A lysine juts from a helix of our target, offering a binder both a long hydrocarbon stem and a positively charged tip, with a patch of hydrophobic side chains nearby. The target is a type II toxin-antitoxin mRNA interferase toxin of the RelE/StbE family, from the Patescibacteria group.

Here is its sequence: MIVTTTRKFDKKFRKQSIQIKTAFKNRVEIFLKNSDDPILKIHRLSGKLRDLWSFNVTGDVRVVFDRSRREIAIFVDIGTHSELYS

And here is our starting design, a minibinder of 67 residues: ETRTEIKKAQYEFLIKVYLGILTEPGHRKTARKFLRIARSGAATVAELKGHAETLDAFLQADEKKAQ

The predicted pose of the binder on its target:
Amino acid sequence: MIVTTTRKFDKKFRKQSIQIKTAFKNRVEIFLKNSDDPILKIHRLSGKLRDLWSFNVTGDVRVVFDRSRREIAIFVDIGTHSELYS
Amino acid sequence: ETRTEIKKAQYEFLIKVYLGILTEPGHRKTARKFLRIARSGAATVAELKGHAETLDAFLQADEKKAQ
């Protein structure tokens, strides 16, 4: 799995706390090793985001990503459940 | 080549993540250097792994200071 990020993701990532950024790094290491690892709680999103996926960074903070192409994940957003789906 | 290039791309991304997290200016400077090296294509997978391990040690030190 190769990962790229969008400008939106990069902007939102920079604004996260050090604790969230560190948790993200640990989860990304797992994701790179096995993108289907159950600890990530990967699931497909519904509604407006139905072609996107999420994995958990913490209990409330998630990464939203596109995985529609050739072993490529595009990270498009990061934030709490309410920030992402409001 | 494909496996090697995938591994290199994964380490490049991880190094970029470390740069986004590290707070100490000297640690950030080293992370920027390692990212340039990763993007140049000049480093082996083993060298990029070592760079990522160095940045991980920096992160642990930064976290200890930040509490």
């Amino acid at each position: 799995m190769i990962v790229t990020t969008t400008r939106k993701f990069d902007k939102k990532f920079r604004k996260q706390s050090i604790q969230i950024k560190t948790a993200f790094k640990n989860r990304v290491e797992i994701f790179l090793k096995n993108s289907d690892d159950p600890i990530l709680k990967i699931h497909r999103l519904s509604g407006k985001l139905r072609d996107l996926w999420s994995f958990n960074v913490t209990g409330d903070v998630r990464v939203v990503f596109d995985r529609s192409r050739r072993e490529i994940a595009i990270f498009v957003d990061i934030g709490t459940h309410s920030e992402l789906y409001s | 080549e494909t496996r090697t290039e995938i591994k290199k791309a994964q380490y490049e991304f991880l190094i970029k993540v470390y740069l986004g997290i590290l707070t100490e200016p000297g640690h950030r400077k080293t992370a920027r250097k390692f990212l340039r090296i990763a993007r140049s294509g000049a480093a082996t997978v083993a060298e990029l792994k070592g760079h990522a391990e160095t940045l991980d040690a920096f992160l642990q030190a930064d976290e200890k200071k930040a509490q």

Every structure and every shift in binding here is computed, and none has been checked by experiment. That lysine is the target's K25. Each variant is built on the running best, which for now is the starting design.

We begin with K16Y, on the binder's first helix, where the lysine forms a hydrogen bond with target T5 and a salt bridge with target D10. Benchmarked against the running best, the variant ranks far lower for predicted binding. It cannot be placed on the target reliably, so I can only suggest that a bulky ring fits poorly here.

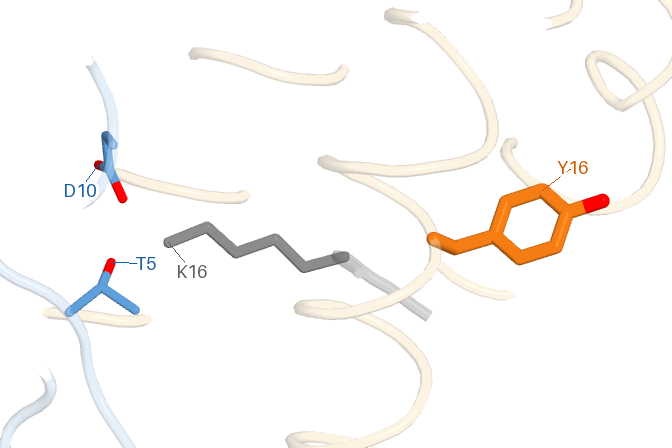
K16Y beside target T5 and D10, with the old side chain in gray, the new one in orange and target residues in blue. Each close-up shows one of several predicted models, with close polar atoms joined by dashes; the description keeps to bonds found in a majority of the models.

Now we examine L14E/Y18R. The binder's L14 rests against target E29, and its Y18 against target K25. Predicted binding is greatly diminished by the pair. E14 finds no lasting partner, R18 brings a positive charge close to K25, and the salt bridge from binder D56 to K25 disappears. Charge repulsion is a plausible cause, though this variant cannot divide the blame between its mutations.

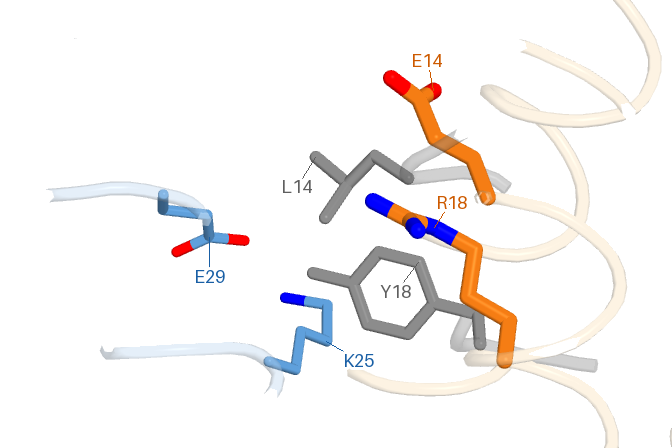
L14E/Y18R with target K25 and E29.

Take Y18R alone, replacing only the ring that lies on target K25. Computed binding is far down against the running best. The arginine makes a salt bridge with target E29, but it again sits near the like charge of K25, and binder L14 loses its hold on E29. The new ion pair apparently cannot pay for those costs.

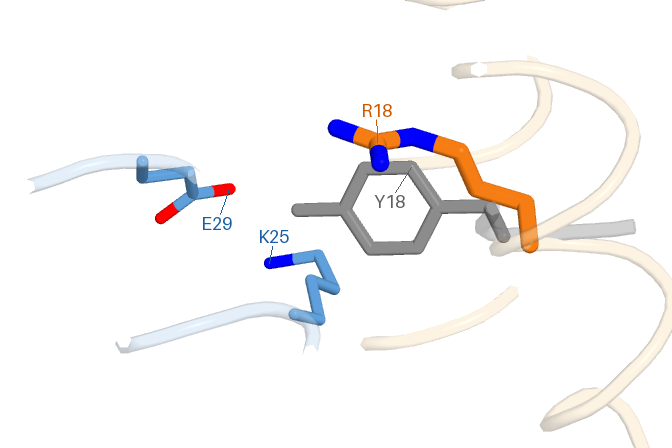
Y18R with target K25 and E29.

Y18L/K65A changes that same tyrosine on target K25, along with a third-helix lysine that has no regular contact with the target. With these mutations, the binder is predicted to bind more tightly, and this becomes the running best. L18 still lies against K25, and A65 stays out of the interface. The contacts don't explain the gain, and neither mutation can claim it alone.

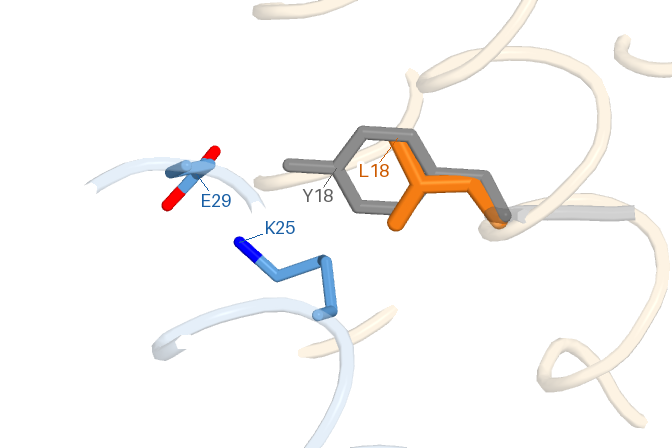
Y18L with target K25 and E29.

F13M alters the middle of the binder's first helix, where the phenylalanine nestles among target V3, T5, F24, V28 and F75. So, the variant versus the running best: it is expected to bind far more weakly. The methionine only grazes T5, and the binder shifts on the target. A slim, flexible chain probably cannot cover the surface that the flat ring does.

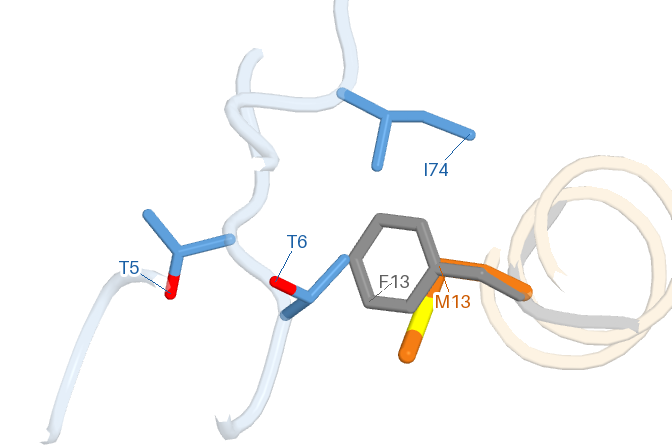
F13M with target T5, T6 and I74, the old binder superimposed on the new pose.

F13Q puts an amide in place of the ring in that same largely hydrophobic patch. The predicted consequence for complex formation is a large loss. No trustworthy arrangement of the complex emerges, so we have no new contacts to read. Presumably a polar group that needs hydrogen bonds is ill suited to a bed of valines and phenylalanines.

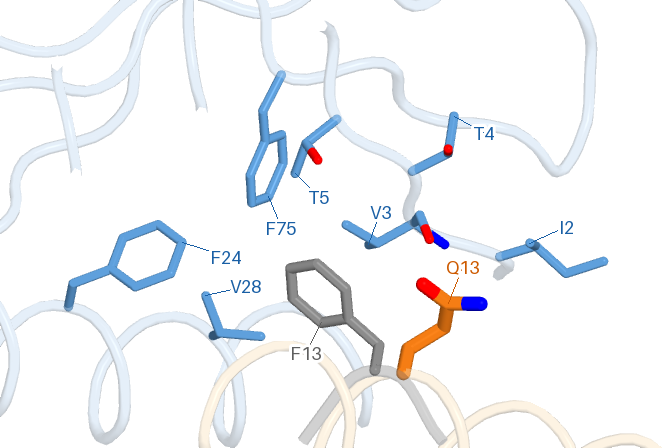
F13Q among target residues including V3, T5, F24, V28 and F75.

E1M takes us to the binder's amino terminus, where the glutamate has no settled partner on the target. Set against the running best, this variant ranks higher for predicted binding, and we carry it forward with Y18L/K65A. The methionine leans on target I2, a strand residue that binder I6 and A9 also touch. It likely extends that small hydrophobic cluster.

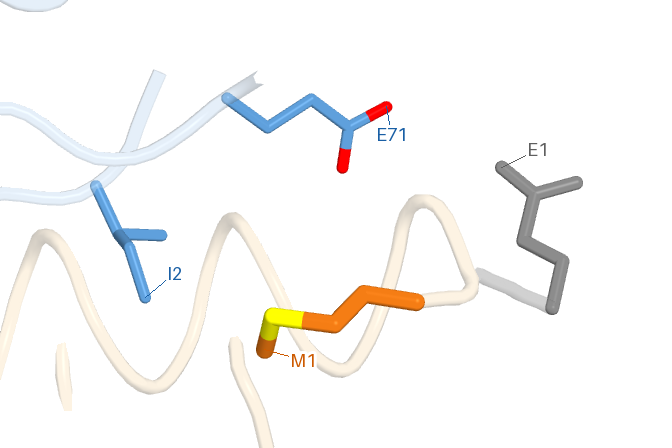
E1M with target I2 and E71, the old binder superimposed on the new pose.

Next we examine F13W, which enlarges the binder's ring among target V3, T5, F24, V28 and F75. Modelled binding is sharply diminished by it. The binder has no dependable position on the target, so the reason is an inference: being aromatic seems insufficient, and the larger indole may not fit where a phenyl ring does.

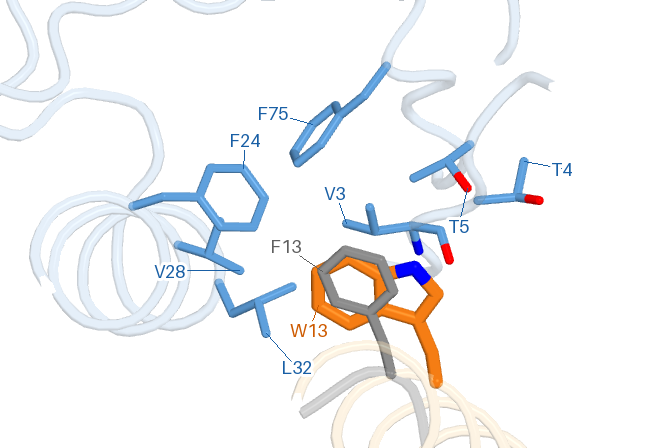
F13W among target residues including V3, T5, F24, V28 and F75.

L18Y/T54I restores tyrosine where the binder's leucine meets target K25, and changes a third-helix threonine that has no consistent target contact. Predicted binding is roughly flat, and the running best stays. Y18 lies on K25 as the leucine does, while I54 engages nothing on the target. Either uncharged side chain seems acceptable at position 18, which cautions us against crediting the earlier gain to leucine alone.

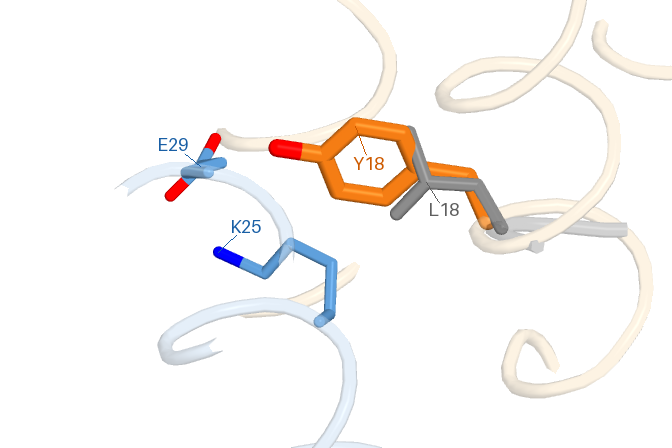
L18Y with target K25 and E29.

L14N/I21L changes two first-helix residues: L14, which touches target E29 and L32, and I21, which touches target I18, K21 and K25. With this pair, the modelled binder appears to hold on far less tightly. N14 drops out of contact, and L21 trades target I18 for T22. Binder L18 and D56 also let go of K25. Lost hydrophobic packing may be responsible, but we cannot separate the two mutations.

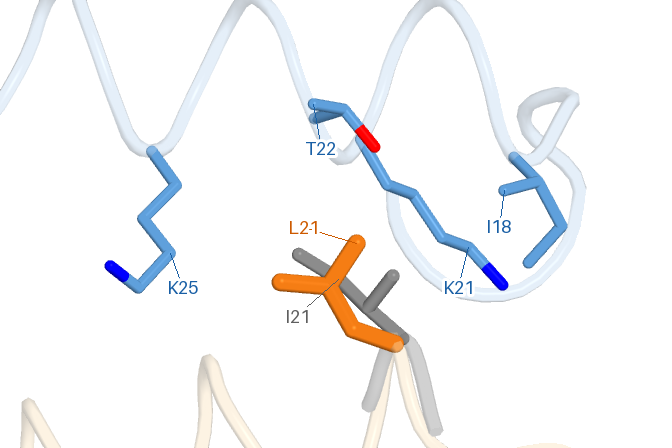
I21L with target I18, K21, T22 and K25.

L14F puts a larger hydrophobe where the binder's leucine meets target E29 and L32. So, this variant versus the running best: the prediction is weaker binding. The ring reaches target K25 and keeps E29 but gives up L32, while binder L59 also comes against K25. My reading is that leucine's shape suits this spot better, despite the added contacts.

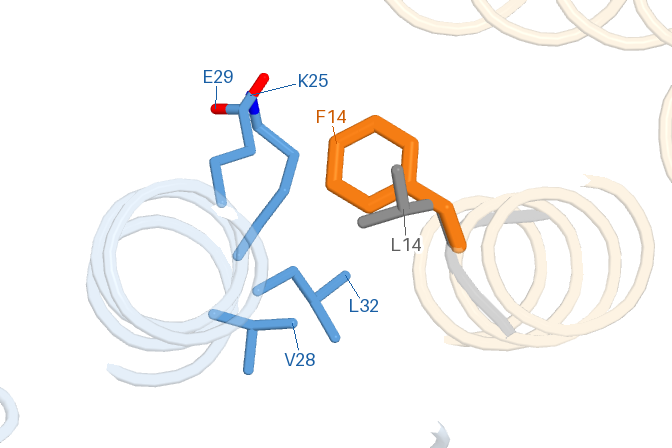
L14F with target K25, V28, E29 and L32.

K16E reverses the charge of the binder lysine that pairs with target D10. Its computed consequence for complex formation is little or no difference, and we keep the lysine. The glutamate has no stable partner, and the backbone hydrogen bond from binder G20 to target K21 is lost too. The salt bridge therefore looks dispensable, suggesting that K16Y suffers more from the ring it adds than from the charge it removes.

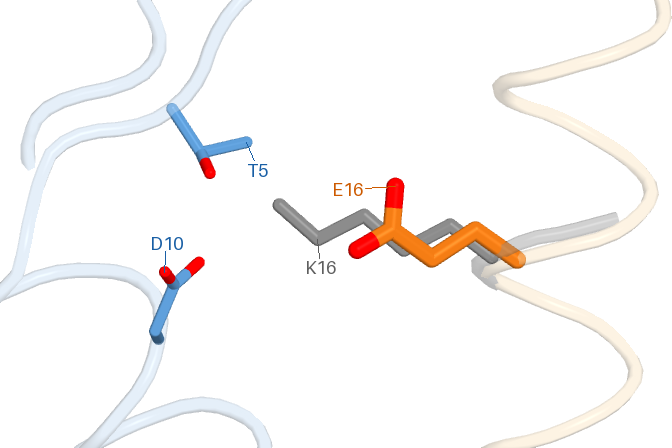
K16E with target T5 and D10.

E63L is on the binder's third helix, where the glutamate hydrogen-bonds to target T22. Compared with the running best, the variant ranks higher for predicted binding, so the mutation is carried forward. The leucine settles against target I18, which binder I21 also touches. Covering that hydrophobic side chain is probably worth more than a hydrogen bond for which water can compete.

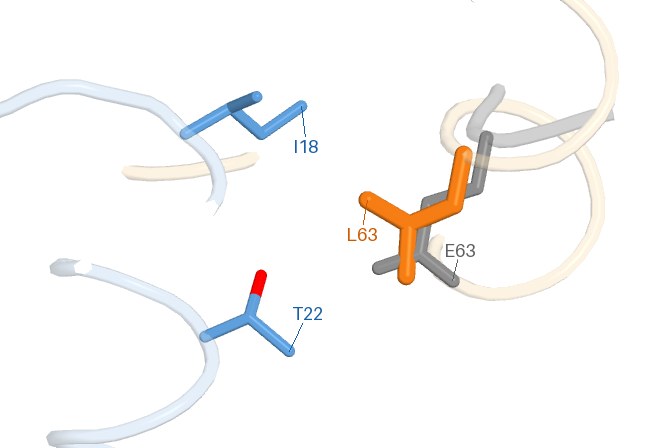
E63L with target I18 and T22.

Here we examine F34K, on the binder's second helix, where the phenylalanine makes no sustained contact with the target. Predicted binding is essentially unaffected, and the running best stands. The lysine doesn't engage the target either, as we might expect of a position away from the interface.

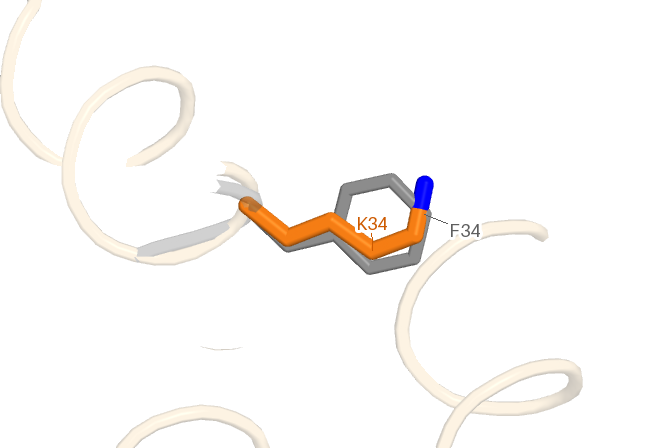
F34K, with no target residue near enough to be drawn.

F13E places a carboxylate where the binder's ring lies on target V3, T5, V28 and F75. Computed binding is steeply down against the running best. The glutamate retains only the contact with V3. It likely pays twice, by losing the ring's packing and by bringing a charge to a nonpolar surface.

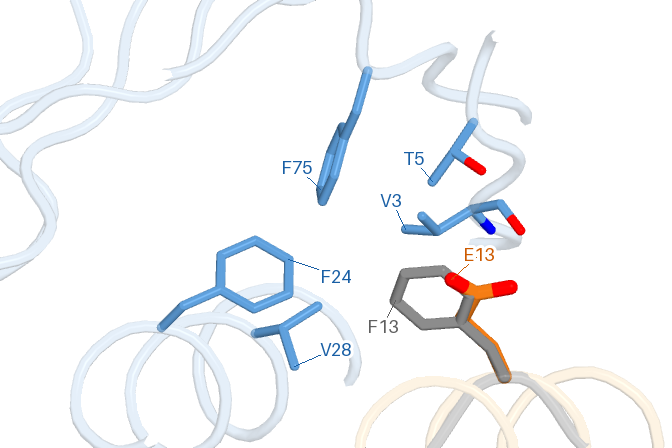
F13E with target V3, T5, F24, V28 and F75.

I6K/R36K replaces a first-helix isoleucine that rests on target I2 and a second-helix arginine with no fixed target partner. With both, the binder is predicted to bind about as tightly, and neither is kept. K6 still touches I2 and adds a salt bridge to target E71, while K36 remains uninvolved. Lysine's stem may stand in for isoleucine, with the new ion pair bringing little net benefit.

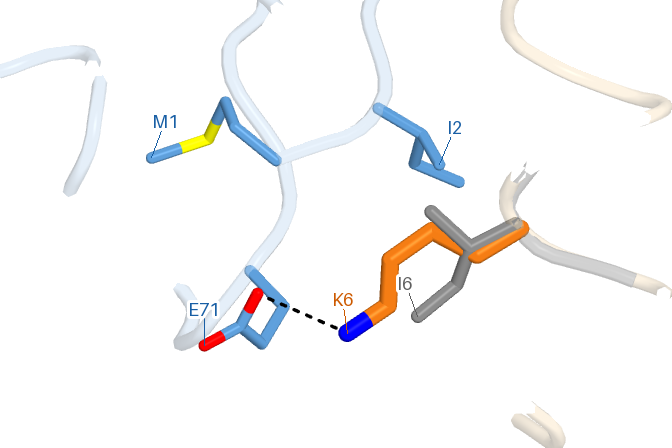
I6K with target M1, I2 and E71.

T23F sits in a binder loop, where the threonine just brushes target I18. So, the variant versus the running best: they are predicted to bind about the same, and the threonine stays. The ring does make fuller contact with I18. Perhaps binder I21 and L63 already collect most of what that residue offers.

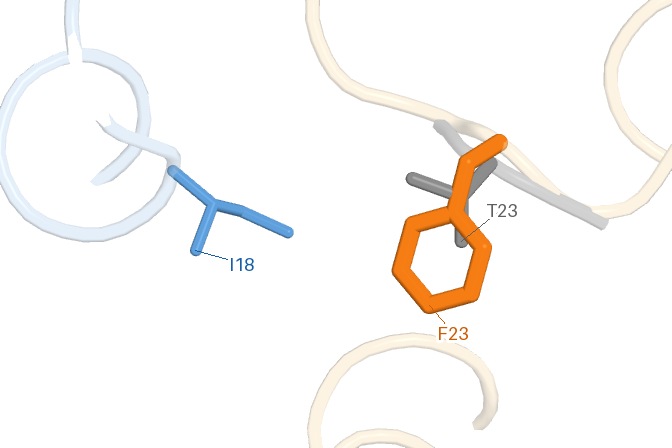
T23F with target I18.

The best design overall is thus E1M/Y18L/E63L/K65A. It ranks far above the start in predicted binding, and its interface is modelled with confidence.

Here is its sequence: MTRTEIKKAQYEFLIKVLLGILTEPGHRKTARKFLRIARSGAATVAELKGHAETLDAFLQADLKAAQ

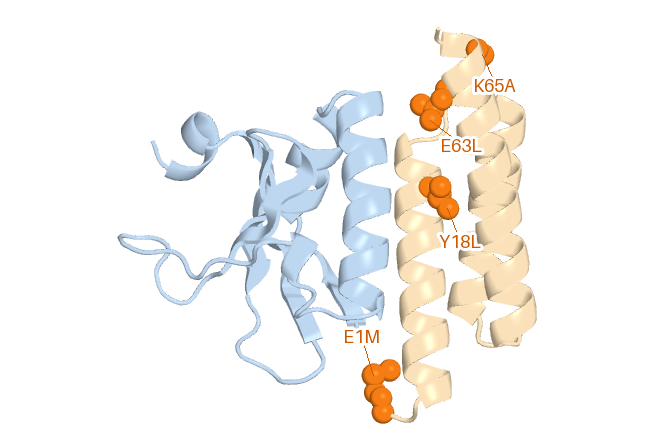
The whole final complex, with the target in pale blue, the binder in pale orange and the side chains that differ from the start as orange spheres.

What, then, does this target want from a binder? The predictions favor an interface carried by the first helix, with phenylalanine at position 13 seated on target V3, T5, V28 and F75. Methionine, glutamine, tryptophan and glutamate all fare far worse there. They also favor leucine over phenylalanine at binder position 14, against target E29 and L32.

Around target K25, the favored arrangement is uncharged packing with an acidic partner for the charge: leucine or tyrosine at binder position 18, together with binder V17, I21 and D56, although those last three are never varied on their own. At the edges, the predictions reward hydrophobic side chains, with methionine at binder position 1 on target I2 and leucine at binder position 63 on target I18.

They argue against arginine at binder position 18, beside the target's lysine, and against tyrosine at binder position 16, where either lysine or glutamate is tolerated. And they give little reason to chase contacts for their own sake, since variants that add a salt bridge to target E71 or a further ring against target I18 leave predicted binding about where it is.